# Side-chain replacements in a minibinder against an acyl-CoA thioesterase

The target is an acyl-CoA thioesterase from the Bacteroidota/Chlorobiota group.

Target sequence: MIVHHTTTYRVRYADTDKMQYMYNGNYLTLFEIGRTELLRACNLPYAELERDGYLLPVMEARVFFKKPAFYDDVLLVECTYKVELKPTILLQYRILRGDELVAEGYTLHTFVDNESRKPIRPPKVFFTAIEEYGKTHGETEEA

Starting binder: QKEVVRIRIERRKTPYNDSLRVTVHYADGGFFMVELVVPRDDPKADEKFERVIREALEEALSQ

This is the structural model for those sequences.
């Protein structure tokens, strides 16, 4: 099962470097927005996970930028999760301006118990929420 | 084929992260950038960063 969610984001002045050569320095912030909104759409926002004692730190992040983003651009931030019974969670992202791919990449996460500060397997509540979302929004695997 | 005029490789280590960024600039003003971020003490950081550099160069040569 593959689930995905798309969020629109309008680039603000705060997101851009002040007229220096454009490295969108907040690319990980766009990915964070994407995964945060995916979890919110699954009715399991980060605030609720944290209240339940779960942390979801980033173990690894990769960004591939092909084109700069500029003030007032409207971007589509796509976040995709292929559901697998693995100790880690791999989230994939595409950032689009219209049909144009601006950036893509991934984040790799592990669940951590907030009290013990140790890695744990993804909790059942996470899979339950993702599976419920997938029943109405998810698809079979595809390229 | 686009002409490459500049390649920048930047490694940054903070208390929490180790990261590598490769930026390739073309003569026409275009560019791309690849960045990988790992935990500060990732024992495979150098190997992963070498792969990122190689992938960026291959992308640059394929145009």
């Amino acid at each position: 099962m593959i689930v995905h969610h798309t969020t629109t984001y309008r680039v603000r002045y705060a997101d851009t470097d002040k007229m220096q050569y454009m490295y969108n320095g907040n690319y990980l912030t766009l990915f964070e927005i994407g995964r945060t909104e995916l979890l919110r759409a699954c009715n399991l926002p980060y605030a609720e996970l944290e209240r339940d004692g779960y942390l979801l730190p980033v173990m690894e992040a990769r960004v591939f930028f092909k084109k700069p983003a500029f003030y007032d651009d409207v971007l589509l931030v796509e976040c995709t999760y292929k559901v697998e019974l693995k100790p880690t969670i791999l989230l994939q992202y595409r950032i689009l301006r219209g049909d144009e791919l601006v950036a893509e990449g991934y984040t790799l996460h592990t669940f951590v118990d907030n009290e013990s500060r140790k890695p744990i397997r993804p909790p059942k509540v996470f899979f339950t929420a993702i599976e419920e979302y997938g029943k109405t929004h998810g698809e079979t695997e595809e390229a | 084929q686009k002409e490459v005029v500049r390649i920048r490789i930047e490694r940054r280590k903070t208390p929490y992260n180790d990261s590598l960024r490769v930026t390739v600039h073309y003569a026409d003003g275009g560019f791309f950038m690849v960045e990988l971020v790992v935990p500060r003490d990732d024992p495979k950081a150098d190997e992963k960063f070498e792969r990122v550099i190689r992938e960026a160069l291959e992308e640059a040569l394929s145009q």

All structures and outcomes below are model predictions, untested by experiment.

## H25F+L36E+E55A

The predicted verdict on H25F+L36E+E55A is much weaker binding than the reference, the best design so far and here the starting binder. The mutant cannot be placed reliably. L36E puts an acid where leucine rested against target E60 and R62, and E55A removes a salt bridge to R62. Either could be costly, whereas binder H25 had no lasting contact.

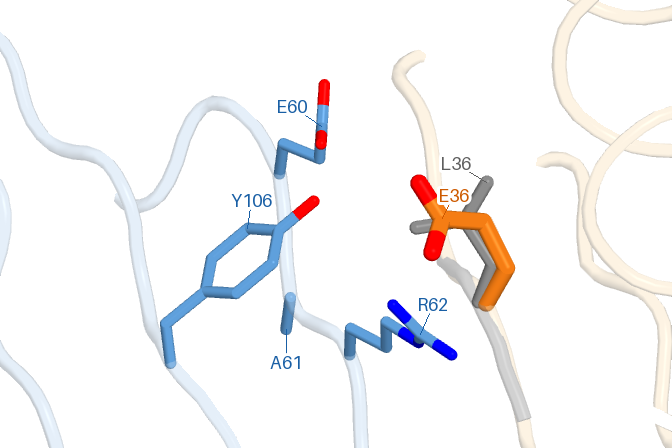
L36E, overlaid on the earlier pose near target E60 and R62, with the old side chain gray, the new one orange and target residues blue. In every panel, a dashed line is a polar contact in that particular model; the discussion ignores those that don't recur across predictions.

## R21D

For the R21D mutant, the modelled interface binds about as well as the reference. On the binder's second strand, arginine grazes target Y27 and aspartate grazes N24, perhaps too lightly for the charge reversal to matter. It is not retained.

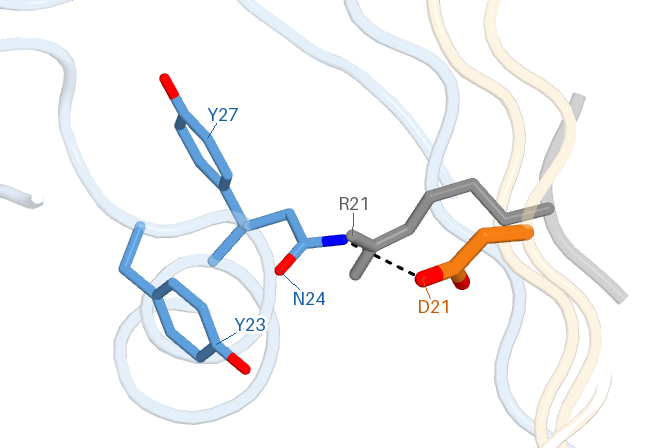
R21D beside target Y23, N24 and Y27.

## F32L+E35D+V37S

The computed affinity of F32L+E35D+V37S falls far behind the reference, and no dependable pose emerges. All three positions lie on the binder's third strand, which pairs with a target strand. F32 covered target F64, E35 hydrogen-bonded to Y27, and V37 made a backbone hydrogen bond to A61. Aspartate's shorter reach and serine's weaker strand preference may both contribute.

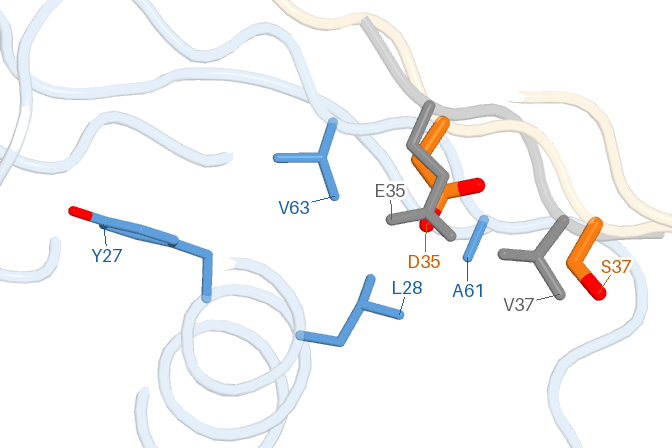
E35D and V37S with target Y27, L28, A61 and V63.

## F32V

On a first assessment, F32V seems neutral for predicted binding. Valine gives up the contact with target F64 but meets K66, suggesting that a ring is dispensable here. The reference stands.

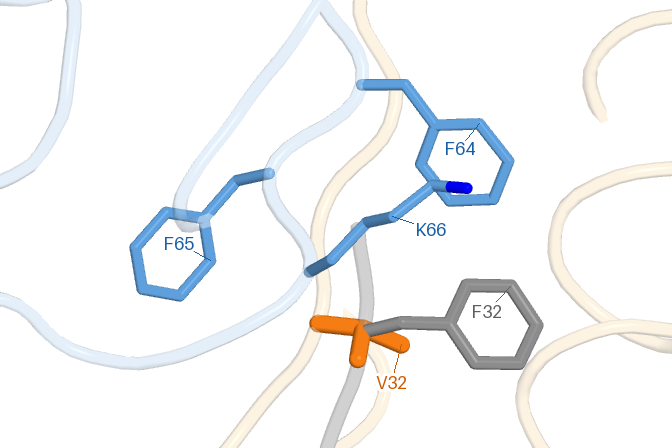
F32V near target F64, F65 and K66.

## F31Q+E35L+V38F

With F31Q+E35L+V38F, predicted binding drops sharply, and the pose becomes uncertain. Glutamine replaces a ring that lay against target P68, leucine cannot hydrogen-bond to Y27, and phenylalanine adds bulk where valine only brushed M59 and E60. Their effects cannot be separated.

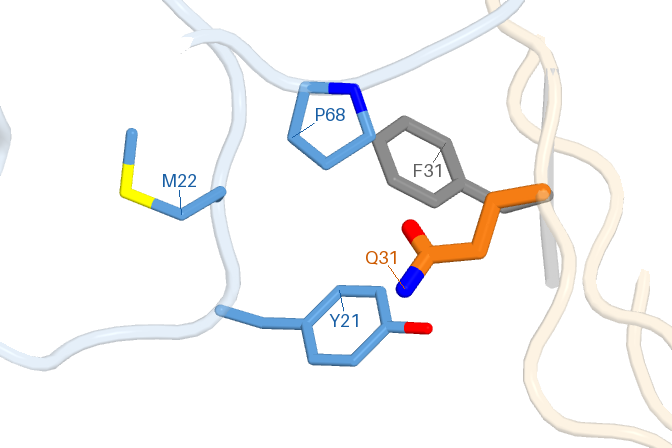
F31Q, overlaid on the earlier pose, with target Y21, M22 and P68.

## R8F+E35D+E55Q

The predicted verdict on R8F+E35D+E55Q is greatly reduced binding. Binder D35 keeps the backbone bond to target V63 but no longer reaches Y27. On the binder's helix, Q55 offers only a neutral hydrogen bond in place of the salt bridge to target R62. Both losses are plausible causes, while position 8 stays clear of the target.

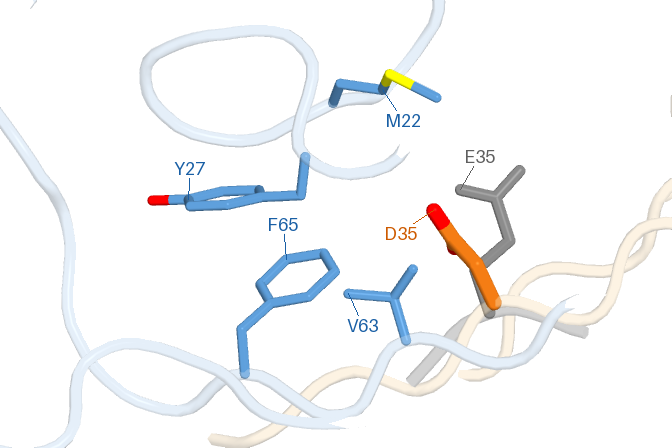
E35D with target M22, Y27, V63 and F65.

## F31M

For the F31M mutant, the interface is expected to bind much as before. Methionine settles against target F65 instead of P68, apparently trading one nonpolar contact for another. It is not carried forward.

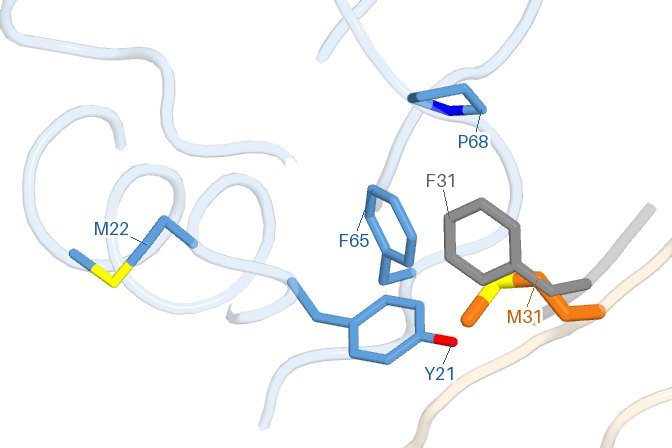
F31M among target Y21, M22, F65 and P68.

## F32Y

The modelled affinity of F32Y comes out behind the reference. Tyrosine still contacts target F64 and adds a hydrogen bond to R62, but the binder sits differently. Since valine is tolerated here, the cost may lie in accommodating the hydroxyl.

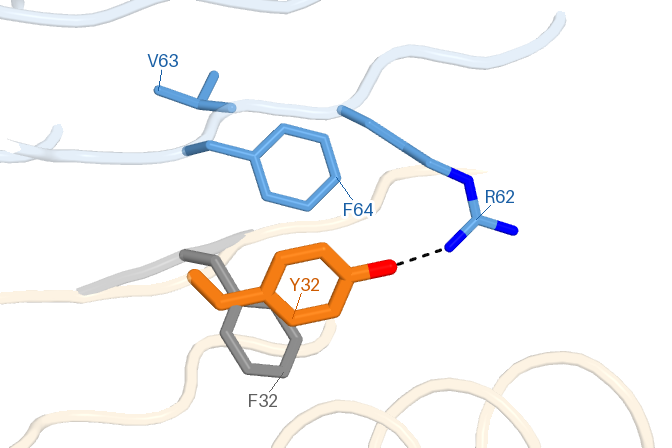
F32Y, with the old binder overlaid on the new pose, near target R62, V63 and F64.

## P39L

A first look at P39L suggests that it helps predicted binding. Both residues lie against target M59, but leucine also forms a backbone hydrogen bond with it. Proline lacks an amide hydrogen, so its removal probably lets the strand pairing extend. This mutant becomes the reference.

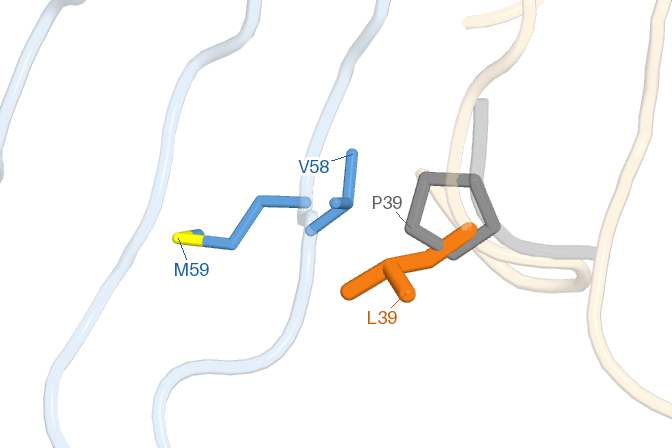
P39L beside target V58 and M59.

## E35L

If E35L is made in this reference, computed binding falls steeply. Position 35 now bonds to the backbone of target A61 instead of V63, binder L39 loses its bond to M59, and binder V38 leaves E60. The strand appears to slip out of register. Loss of the Y27 bond is an unlikely explanation, because this reference already lacks it.

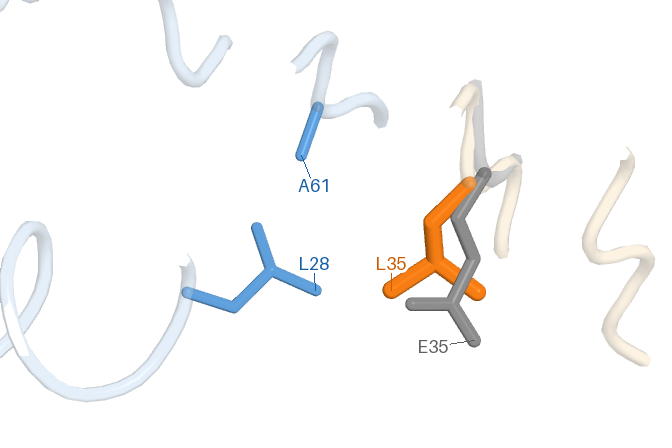
E35L, with the old binder overlaid on the new pose, near target L28 and A61.

## F31W+M33K+E35L

The predicted verdict on F31W+M33K+E35L is improved binding, making it the new reference. Where phenylalanine touched target F65, tryptophan spreads over F65, K66, K67 and P68. Binder K33 loses methionine's contact with target N24 but keeps the packing and backbone bond to F65. Binder L35 now stays paired with target V63 and reaches the nonpolar L28.

Because E35L alone is harmful, its effect evidently depends on its neighbours. The broad tryptophan ring may hold the register, although its role is not isolated from that of K33.

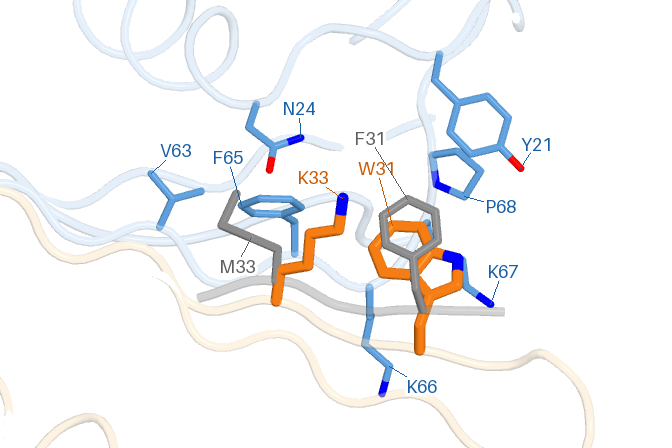
F31W and M33K with target N24, F65, K66, K67 and P68.

## L35S+L36M+E59R

For the L35S+L36M+E59R mutant, the modelled interface binds far worse. Serine keeps the backbone bond to target V63 but loses L28, and methionine keeps E60 but loses R62. On the binder's helix, R59 lies against target F64 as glutamate did. Thinner packing along the strand is a likely cause, though the charge reversal may add to it.

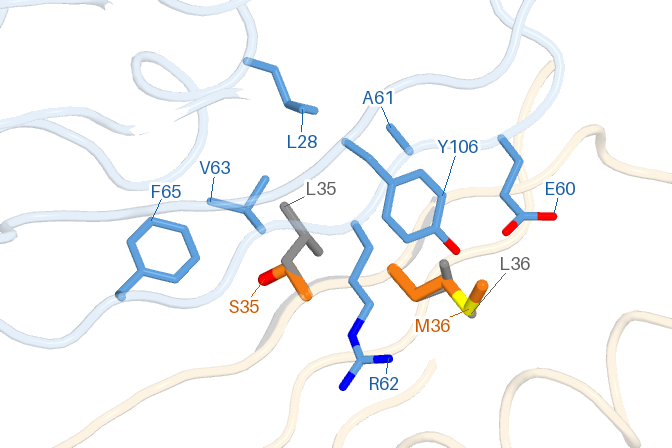
L35S and L36M with target L28, E60, R62 and V63.

## N17F+R21L+V34I

The predicted affinity of N17F+R21L+V34I comes out ahead, and this mutant becomes the reference. On the binder's second strand, F17 gains a faint contact with target V58, and L21 skims N24 as arginine did. I34 sits against target R62 and F64, like valine before it. Slightly more nonpolar coverage could help, but the contacts do not clearly explain the gain.

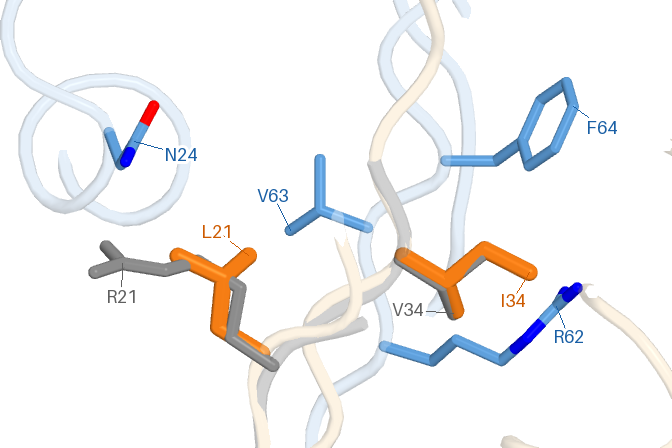
V34I and R21L with target N24, R62, V63 and F64.

## P15R+A27E+L61R

At first sight, P15R+A27E+L61R seems to leave predicted binding unchanged. These two loop positions and one helix position make no persistent target contact before or after, which probably explains their tolerance of charge. The reference stands.

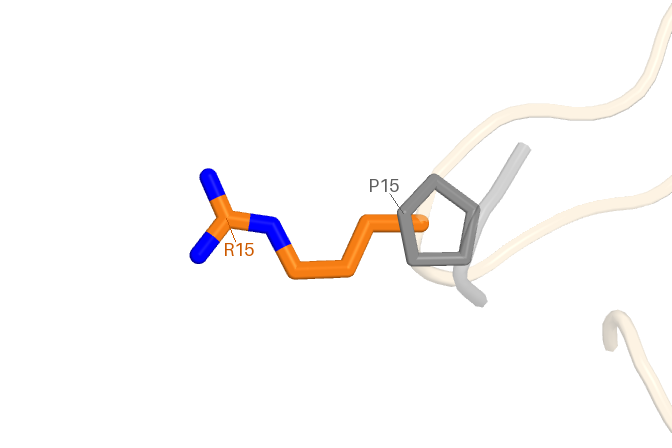
P15R, with no target residue close enough to be drawn.

## K44R

With K44R, expected binding stays about level. The replacement conserves a positive charge in a binder loop that does not engage the target at this position, and it is not retained.

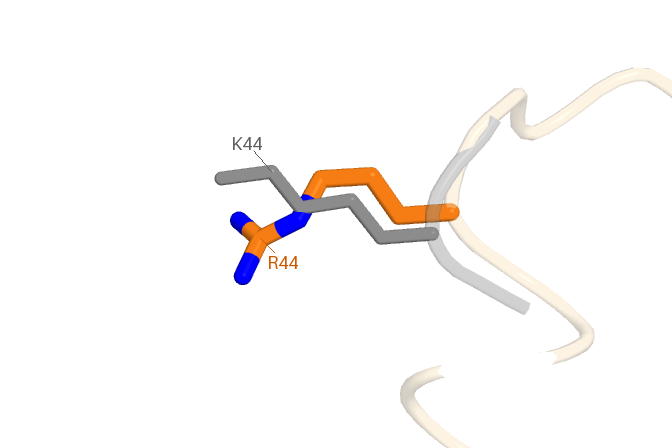
K44R, with no target residue near enough to show.

## F32L+L35F+E59N

The predicted verdict on F32L+L35F+E59N is reduced binding. Binder L32 still contacts target F64, but the shorter N59 hardly reaches it. Binder F35 keeps the backbone bond to target V63 and the contact with F65, while its side chain shifts from V63 to L28. Poorer coverage of F64 or an awkward fit of the new ring may be responsible.

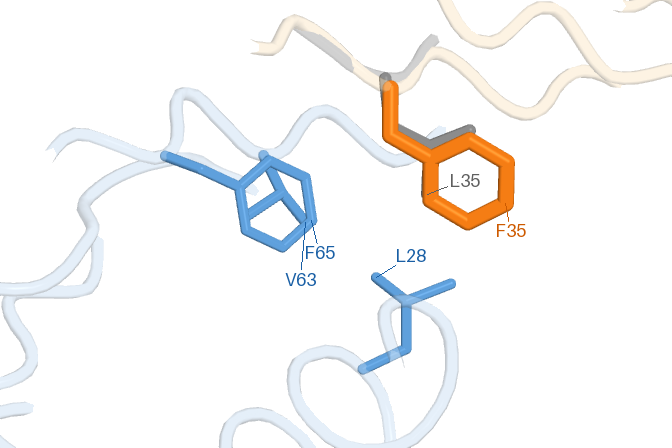
L35F with target L28, V63 and F65.

## Final design and interface requirements

The best design carries N17F+R21L+F31W+M33K+V34I+E35L+P39L. It has a confidently modelled interface and is predicted to bind far better than the starting binder.

Final binder: QKEVVRIRIERRKTPYFDSLLVTVHYADGGWFKILLVVLRDDPKADEKFERVIREALEEALSQ

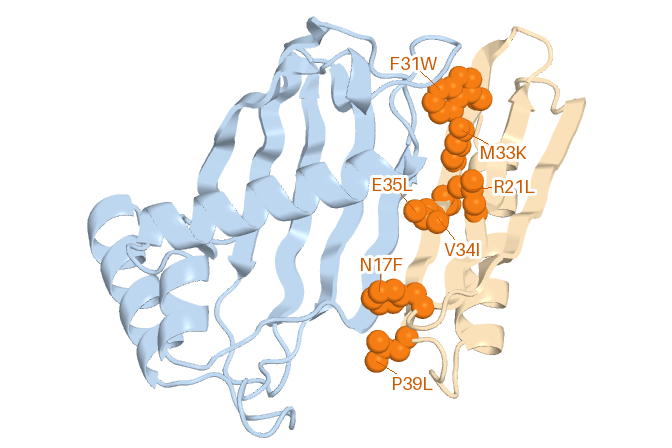
The final complex, with the target pale blue, the binder pale orange and side chains that differ from the start as orange spheres.

The predictions favor a binder strand paired edge to edge with the target, with binder positions 33, 35, 37 and 39 bonded to the backbones of target F65, V63, A61 and M59. Position 39 is better served by leucine than by proline.

The favored side chains along this strand are mostly nonpolar. Binder W31 covers target F65 through P68, F32 and I34 flank F64, and L36 spans E60 and R62. Binder L35 rests against target V63 and F65, but is favored only in the company of W31 and K33, the latter hydrogen-bonding to target N24 in the final model. From the helix, binder E59 lies against target F64, while K48 and E55 form salt bridges with target E60 and R62, although none of the three is varied alone.

The predictions disfavor tyrosine at binder position 32 and leucine introduced alone at 35. Combinations that put a short polar residue at 35, replace L36, or neutralize E55 also fare poorly, though the individual costs remain unresolved.